# Fitting a helical minibinder to a bacterial NERD domain protein

The site on this bacterial NERD domain-containing protein poses a problem of mixed chemistry. Its helices display leucines and phenylalanines that favor burial, yet among them lie amides and charged groups that are costly to take out of water without a partner. A binder has to cover the first kind while satisfying the second. The starting design is a 74-residue minibinder with three helices.

Target sequence: MNGAFDLEAFKRASLPRSYHAAQRELQTAHELERLSDGKKAYFELENMLGGTYHLTADEVFWQDGTLIIQEAKNSSRGKLPSLGDIQDGLFKLLLFANIDTLYLDDVAIPFRVQLKLTGNLDGQLTLPATQETRTQYVKHNQLSRGAQQMLDLLNLEAQENPRLEIVIHG

Starting binder sequence: GKLSLEEFLKATRAFIKLLKEAAKKAKDKKKKPVTKKELEEALEELFGPDAGFDYSLLSDLGVTPEEFKKVLSN

A model of the two together, with the target as the first chain:
């Protein structure tokens, strides 16, 4: 442990987030297909430290043979969620995206993480996207220059992290 | 103060890199565990003392104290 970081903050996790015996049965491929609309699921993860961790996710679904772990942030009155909400979601998802292996019934399966941002918008934008696609979305929704800069930064993060996808819609 | 999105992403990437390096070296079993104080100092260096970052989010990494003890003792 040569880094300035290590395990002390993790000792504050006093309980597993989900119980594993029931989760193995809930994590069959059939059960995960029933959760394709973003319902709650339980699953086993290998954490960054090589141990096995069990996670409860409120929004989990299958997409093209890949399990999607989603965090959703919403703005009821604005076009985009607050910067703080976006940062909170990103931090959690970026940590999860760096977990090495997700198991379902002792079989490693592919997974990705998705930040879903909703608000008073028209249409959908999925990041990473081309600059042209992002510019058209910004123009269509009359987003501010600051929001455009934020979308450009989010796009770069999704490009640099292949497990990360960011979906923005109304 | 509060971090911009760009500053936040850089700090988060740096933190994840440090966690990965610590985990790799813990598997090598050559190093002492990092104390809570050392972890807090590193987080303050990366995110600032008043960044508004809620350290309770680290529990969402999902490592129980028992799993920590197993990793540290191996």
């Amino acid at each position: 442990m040569n880094g300035a970081f290590d395990l002390e903050a993790f000792k504050r996790a006093s309980l597993p987030r989900s119980y594993h015996a029931a989760q193995r049965e809930l994590q069959t491929a059939h059960e995960l297909e029933r959760l394709s609309d973003g319902k709650k699921a339980y699953f086993e993860l290998e954490n960054m430290l090589g141990g096995t961790y069990h996670l409860t996710a409120d929004e989990v679904f299958w997409q093209d043979g890949t399990l999607i772990i989603q965090e959703a942030k919403n703005s009821s009155r604005g076009k985009l969620p607050s910067l703080g909400d976006i940062q909170d979601g990103l931090f959690k998802l970026l940590l999860f995206a760096n977990i090495d292996t997700l198991y379902l019934d002792d079989v490693a399966i592919p997974f990705r993480v998705q930040l879903k941002l909703t608000g008073n918008l028209d249409g959908q934008l999925t990041l990473p996207a081309t600059q042209e696609t992002r510019t058209q979305y910004v123009k269509h929704n009359q987003l501010s220059r600051g929001a455009q800069q934020m979308l450009d930064l989010l796009n770069l993060e999704a490009q640099e992290n292949p497990r990360l996808e960011i979906v923005i819609h109304g | 103060g509060k971090l911009s999105l760009e500053e936040f992403l850089k700090a988060t990437r740096a933190f994840i890199k440090l966690l990965k390096e610590a985990a790799k070296k813990a598997k090598d079993k050559k190093k002492k565990p990092v104390t809570k104080k050392e972890l807090e100092e590193a987080l303050e260096e990366l995110f600032g003392p008043d960044a508004g970052f809620d350290y309770s989010l680290l529990s969402d990494l999902g490592v129980t104290p028992e799993e920590f003890k197993k990793v540290l003792s191996n």

All structures and binding effects here are computed, not measured. Each candidate is made from and compared with the working design, the best binder so far. Edits are always to the binder, and target residues are labelled as such.

## Helix 1 and helix 3 along the target's central helix

Candidate 1 carries R13V, E38P and F68I. R13, on helix 1, forms a salt bridge with target E157, while E38 on helix 2 and F68 on helix 3 have no lasting contact with the target. As long as these edits are included, the binder is predicted to underperform the working design, and they are dropped. No reliable bound arrangement emerges. Valine cannot replace arginine's charge, and proline may disrupt helix 2, so either could contribute.

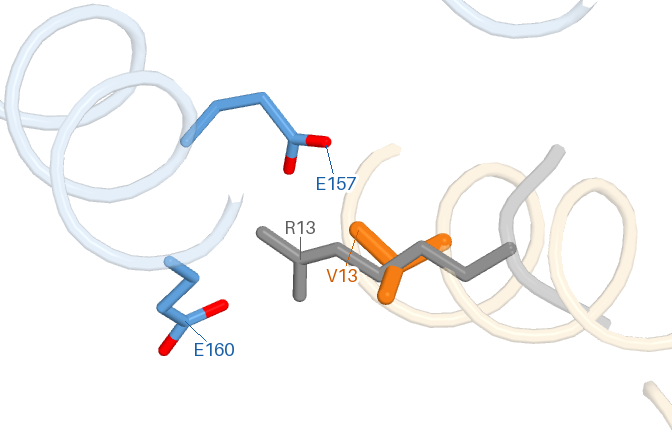
R13V near target E157 and E160, overlaid on the earlier pose, with the old side chain gray, the new one orange and target residues blue. Throughout, dashed lines are the polar contacts of just the one model drawn; some don't hold up in repeat predictions, and the text doesn't count them.

Candidate 2 makes E67Q and F68M on helix 3, where E67 grazes target N47 and Y53 and F68 has no regular partner. This form of the binder is predicted to grip the target about as tightly, so the working design stays. The binder repositions, with Q67 brushing target H54 and M68 resting against target L49. The added hydrophobic contact apparently brings no net benefit.

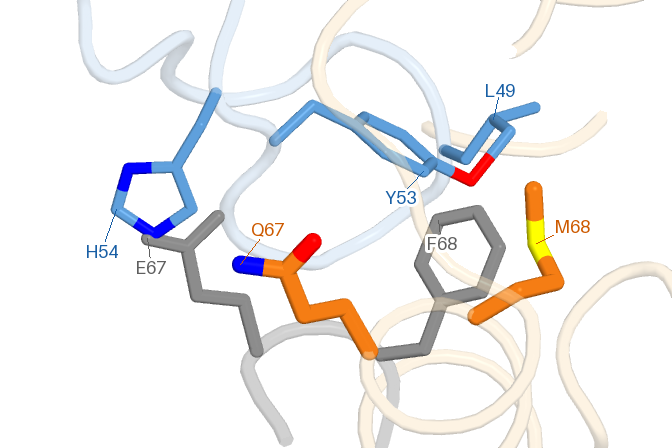
F68M and E67Q with target L49, Y53 and H54, the old binder overlaid on the new pose.

Candidate 3 changes the binder by F8H and T64I. F8 on helix 1 lies against target Q87 and F91, and T64 on helix 3 makes no persistent contact. The predicted outcome for binding is an improvement, and both edits are kept. In an altered pose, H8 retains only target Q87, and I64 still has no partner. Histidine may suit the neighboring amide better, and isoleucine favors a helix more than threonine does, but the contacts do not explain the gain.

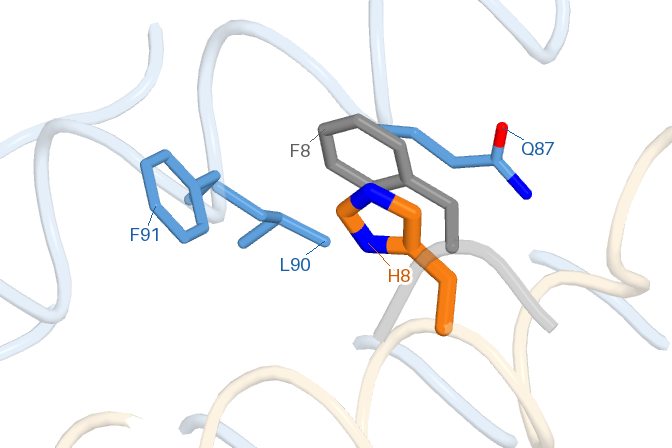
F8H beside target Q87, L90 and F91.

Candidate 4 pairs K20S with L39I. K20 on helix 1 both leans on target N98 and hydrogen-bonds to it, while L39 on helix 2 is outside the interface. With these edits included, the binder is expected to fall far short of the working design, and neither is retained. It can no longer be placed with confidence. Serine is probably too short to reproduce lysine's packing and hydrogen bond, although L39I could also disturb the fold.

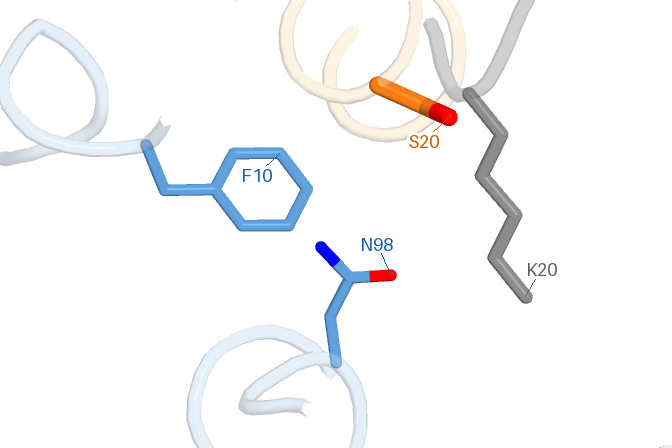
K20S with target F10 and N98.

## Helix 3 and the margins of the interface

Candidate 5 introduces S59D, F68M and V71S, all on helix 3. S59 skims target Y53, and the other two have no steady partner. This form is predicted to grip more tightly and becomes the working design. None of the new residues holds a target contact, so the cause is unclear. One possibility is that a more polar surface suits this helix.

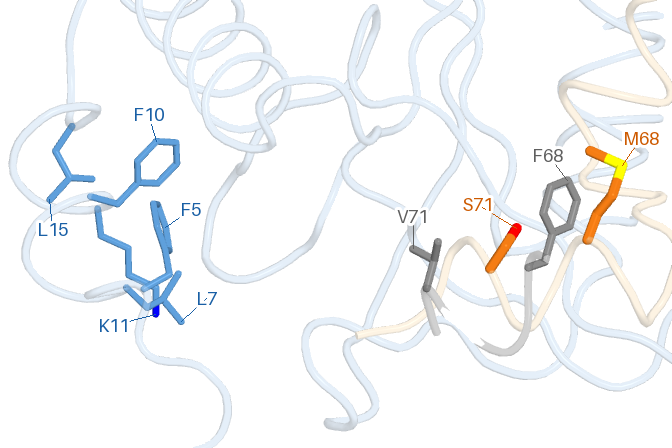
V71S and F68M with target F5, L7, F10, K11 and L15.

Candidate 6 makes two changes to helix 3, Y55D and L57E. Y55 does not engage the target, whereas L57 sits against target F91. The computed outcome for binding is a decline, and the edits are discarded. Neither acid finds a partner, and as the binder moves, L43 loses target F91 and V63 loses target L49. A carboxylate is a poor substitute for leucine beside an aromatic ring, which makes L57E the likelier cause.

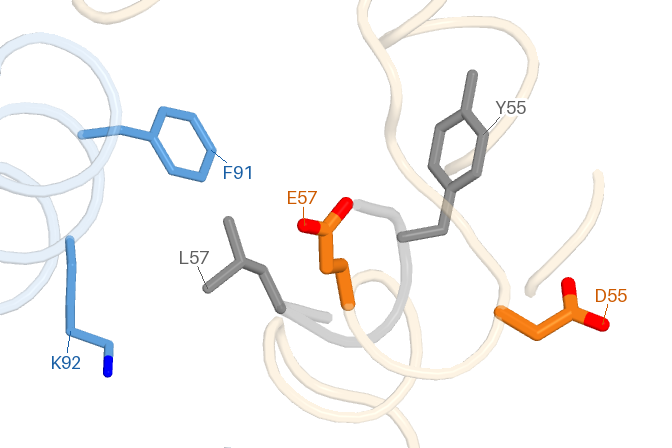
L57E and Y55D with target F91 and K92.

Candidate 7 combines K25N on helix 1, K30G in the following loop and E67Q. None of the original residues keeps a target contact in the working design. With these edits in place, predicted binding tracks the working design closely, and they are not adopted. The replacements also stay unengaged, though the pose changes and binder V63 leaves target L49. These two lysines seem to contribute little.

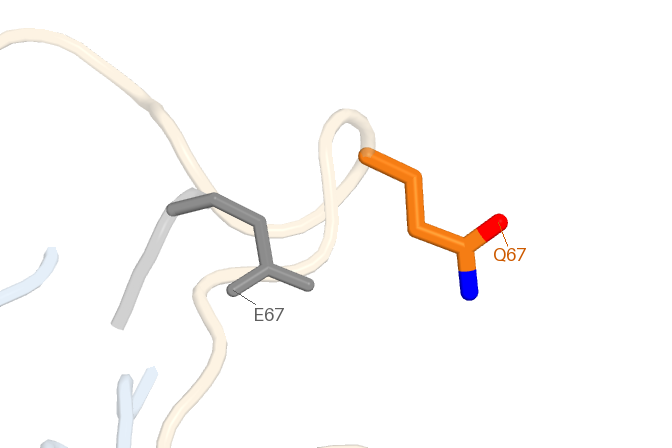
E67Q, with the old binder overlaid on the new pose and no target residue near enough to draw.

Candidate 8 joins A26V to E67Q. A26, late in helix 1, lightly touches target L49, and E67 has no partner. This form is predicted to grip far less tightly and is set aside. The binder settles differently, with neither new residue engaging the target. Since E67Q also appears in candidates with little change, suspicion falls on valine, whose branched side chain may crowd its neighbors or strain the helix.

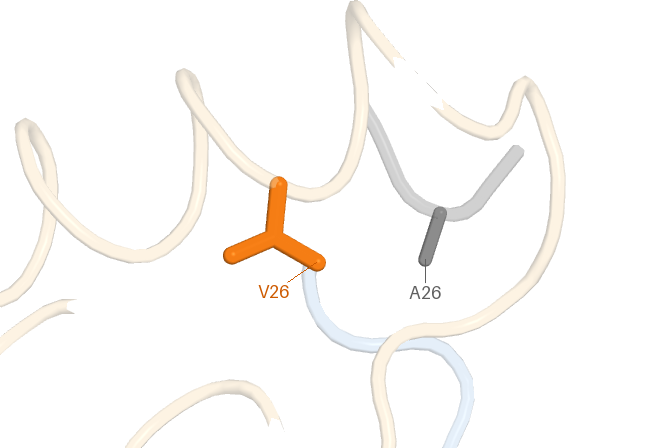
A26V, with the old binder overlaid on the new pose and no target residue in drawing range.

Candidate 9 alters helix 3 through L61I and E67Q. L61 nestles against target L95 and F96, while E67 remains free. The predicted outcome for binding is essentially no change, and the working design stands. In the new pose I61 meets target L55 instead, and binder V63 loses target L49. Trading one hydrophobic patch for another may roughly balance out.

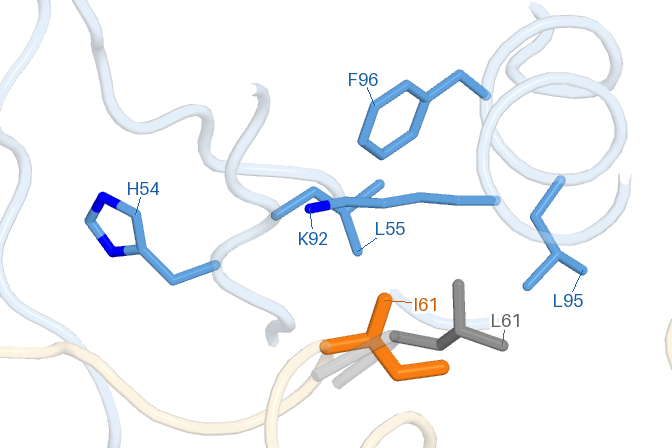
L61I among target H54, L55, K92, L95 and F96.

## Helix 3 and the target's loops

Candidate 10 carries P65F and E67Q, at two helix 3 positions without stable target contacts. As long as both are included, the binder is predicted to outbind the working design, so both are carried forward. The pose adjusts, bringing F65 against target M48 and Q67 against target I99, L102 and Y103, with a hydrogen bond to the backbone of that tyrosine. Binder D60 gains hydrogen bonds to target T56 and binder L9 reaches target L90, while binder V63 leaves target L49. Replacing proline may let helix 3 seat where glutamine's amide becomes useful, since E67Q makes none of these contacts in earlier candidates.

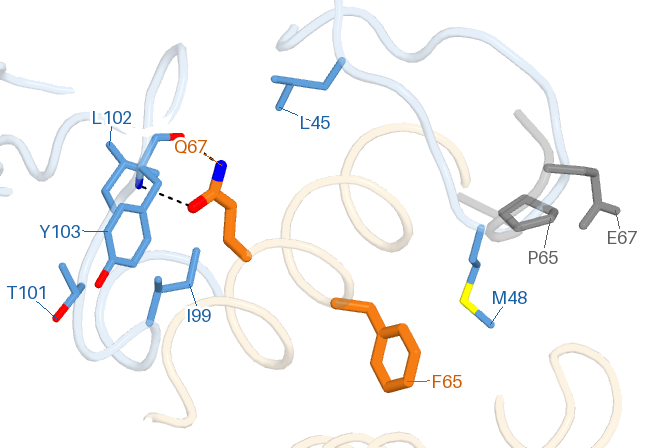
E67Q and P65F with target M48, I99, L102 and Y103, the old binder overlaid on the new pose.

Candidate 11 makes G62A and I64T. G62 just reaches target Y53, and I64 now fits against target L95, F96 and I99. This form is expected to grip less tightly and is not kept. A62 has no partner, and T64 lies against target G51. The displaced binder picks up contacts with target L49 and Y53, but L9 loses target L90, F15 loses target L95 and D60 loses the backbone of target T56. Threonine is plausibly too small and polar for the patch that isoleucine covers.

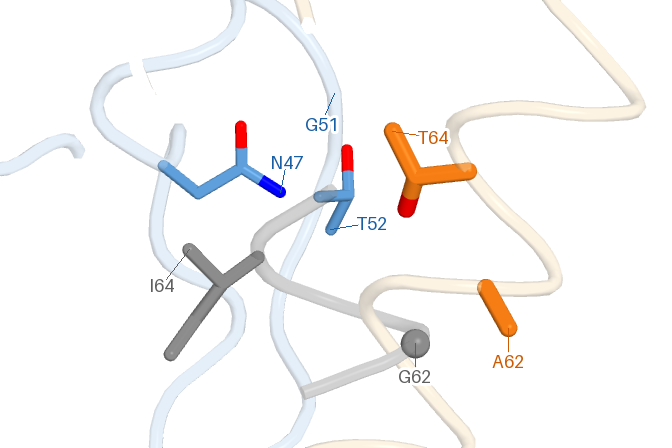
I64T and G62A with target N47, G51 and T52, the old binder overlaid on the new pose.

Candidate 12 changes the binder by R13Q and I64K. R13 pairs with target E157, and I64 covers target L95, F96 and I99. The modelled outcome for binding is a decline, so the working design is unchanged. Q13 holds target E157 by a hydrogen bond in place of the salt bridge, and K64 moves to target G51. Binder L19 gains target M48, but the same L9, F15 and D60 contacts disappear as in candidate 11. That shared pattern suggests position 64 needs a hydrophobic side chain, though losing the charge at 13 may also matter.

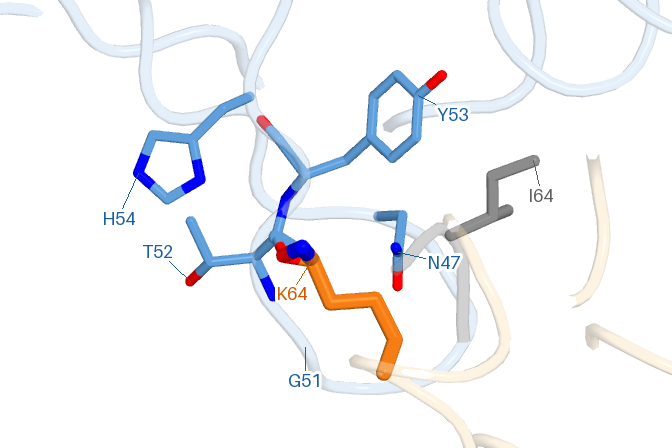
I64K with target N47, G51, Y53 and H54, the old binder overlaid on the new pose.

## The hydrophobic center and its flanks

Candidate 13 pairs T12W with S71R. T12 on helix 1 tucks against target F91 and L94, while S71 on helix 3 brushes target D100, T101 and Y103. With these edits included, the binder is predicted to underperform the working design by a wide margin, and both are rejected. There is no dependable pose to inspect. Tryptophan probably overfills a closely packed spot, although the larger arginine could also interfere at the target's loop.

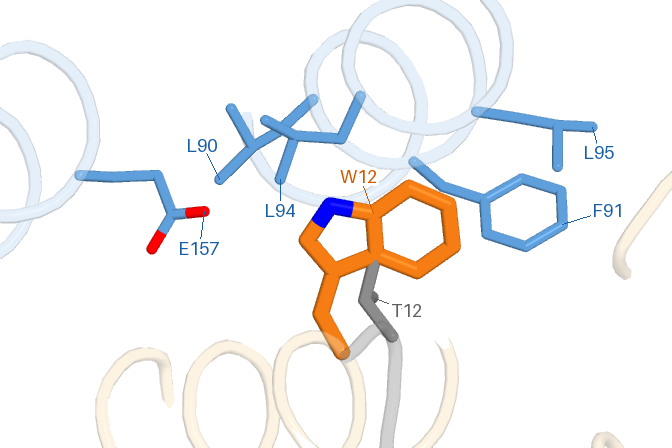
T12W among target L90, F91, L94, L95 and E157.

Candidate 14 introduces S4Q, L5A and E6D around the start of helix 1. S4 makes a backbone hydrogen bond to target Q87, L5 presses on target M150, L153 and L154, and E6 grazes target L153. This form is predicted to grip much less tightly and is dropped. Its position on the target is uncertain. Alanine cannot fill the hydrophobic patch as leucine does, which is the most plausible cause, but the three edits are not separated.

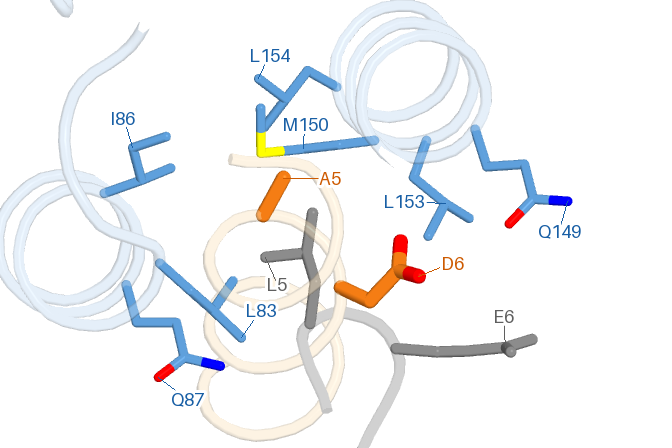
L5A and E6D with target Q87, M150, L153 and L154, the variant overlaid on the earlier pose.

Candidate 15 makes the neighboring changes L61I and G62K. L61 by now only skims target L95, and G62 is in slight contact with target Y53. The predicted outcome for binding is an improvement, and both edits enter the working design. I61 packs against target F91 and L95, K62 has no fixed partner, and binder D60 loses its bond to the backbone of target T56. Isoleucine's shape may suit the current pose better than that of candidate 9, where L61I accompanies no gain, though lysine may also contribute.

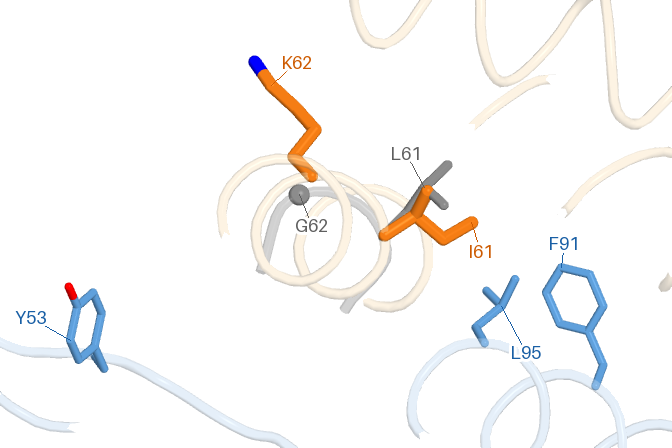
L61I and G62K with target Y53, F91 and L95.

Candidate 16 places E6Y and L9Y on helix 1. E6 has a glancing contact with target L153, and L9 lies along target E157. As long as these edits are present, predicted binding falls far below that of the working design, so neither is kept. Both tyrosines meet target L153, but the binder shifts: D60 loses its hydrogen bond to target T56 and its salt bridge with target K92, and Q67 leaves target L102. The bulky rings may lever helix 3 out of position.

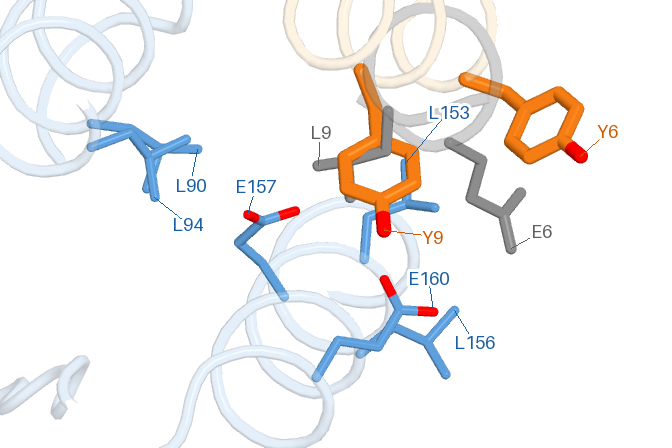
L9Y and E6Y with target L90, L94, L153 and E157.

Candidate 17 combines L18Y on helix 1, V34P in a loop and K69V on helix 3. None of the three original residues consistently touches the target. This form is predicted to grip more tightly and becomes the working design. The new residues also stay off the target, while binder L19 gains target L95 and binder F53 loses target F91. The effect seems indirect, perhaps through a stiffer loop or altered packing between helices.

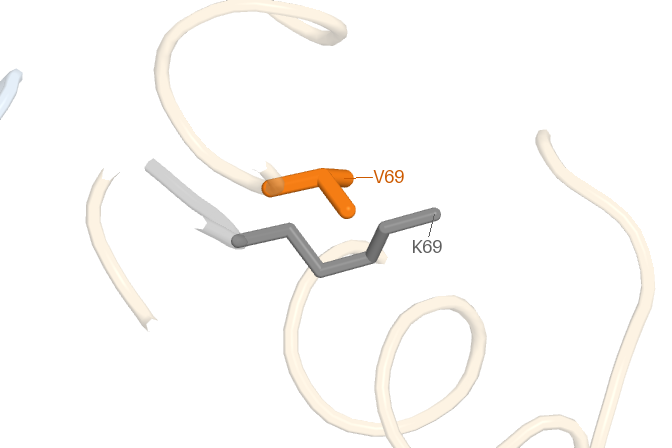
K69V, with no target residue close enough to draw.

## The assembled interface

Candidate 17 is the best design overall, with a confidently modelled interface and far better predicted binding than the start. It carries F8H, L18Y, V34P, S59D, L61I, G62K, T64I, P65F, E67Q, F68M, K69V and V71S.

Final binder sequence: GKLSLEEHLKATRAFIKYLKEAAKKAKDKKKKPPTKKELEEALEELFGPDAGFDYSLLDDIKVIFEQMVKSLSN

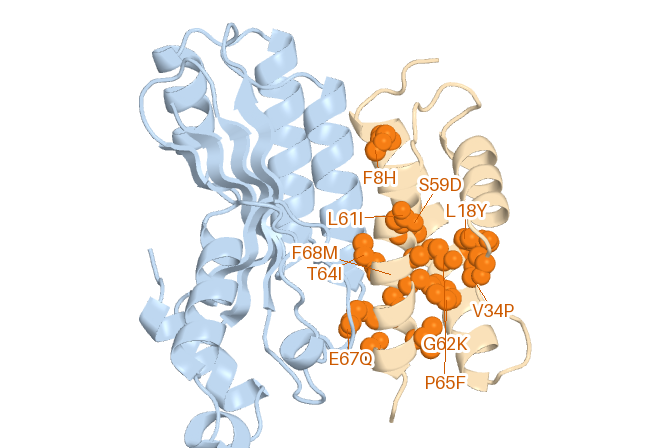
The whole final complex, with the target pale blue, the binder pale orange and side chains that differ from the start as orange spheres.

The predictions favor a continuous hydrophobic cover over target F91, L94 and L95, supplied by binder F15, I16, L19, L43, F47, L57 and I61 together with a compact T12. They also favor substantial aliphatic side chains on either side: binder L5 against target M150, L153 and L154, and binder I64 against target L95, F96 and I99.

Around that center, the favored design matches polar groups. Binder R13 pairs with target E157, D60 with target K92 and K70 with target D106. The long K20 side chain reaches target N98, the backbone at binder positions 3 and 4 bonds to target Q87, and binder Q67, M68 and S71 lie along target N98 to L102.

The predictions argue against bulky aromatics at binder positions 6, 9 and 12, short side chains at 5 and 20, polar or charged ones at 57 and 64, loss of the positive charge at 13, and valine at 26. Each of these preferences is inferred from edits made in groups. Together they favor a binder with snug hydrophobic side chains at the center and polar ones long enough to reach their partners at the rim.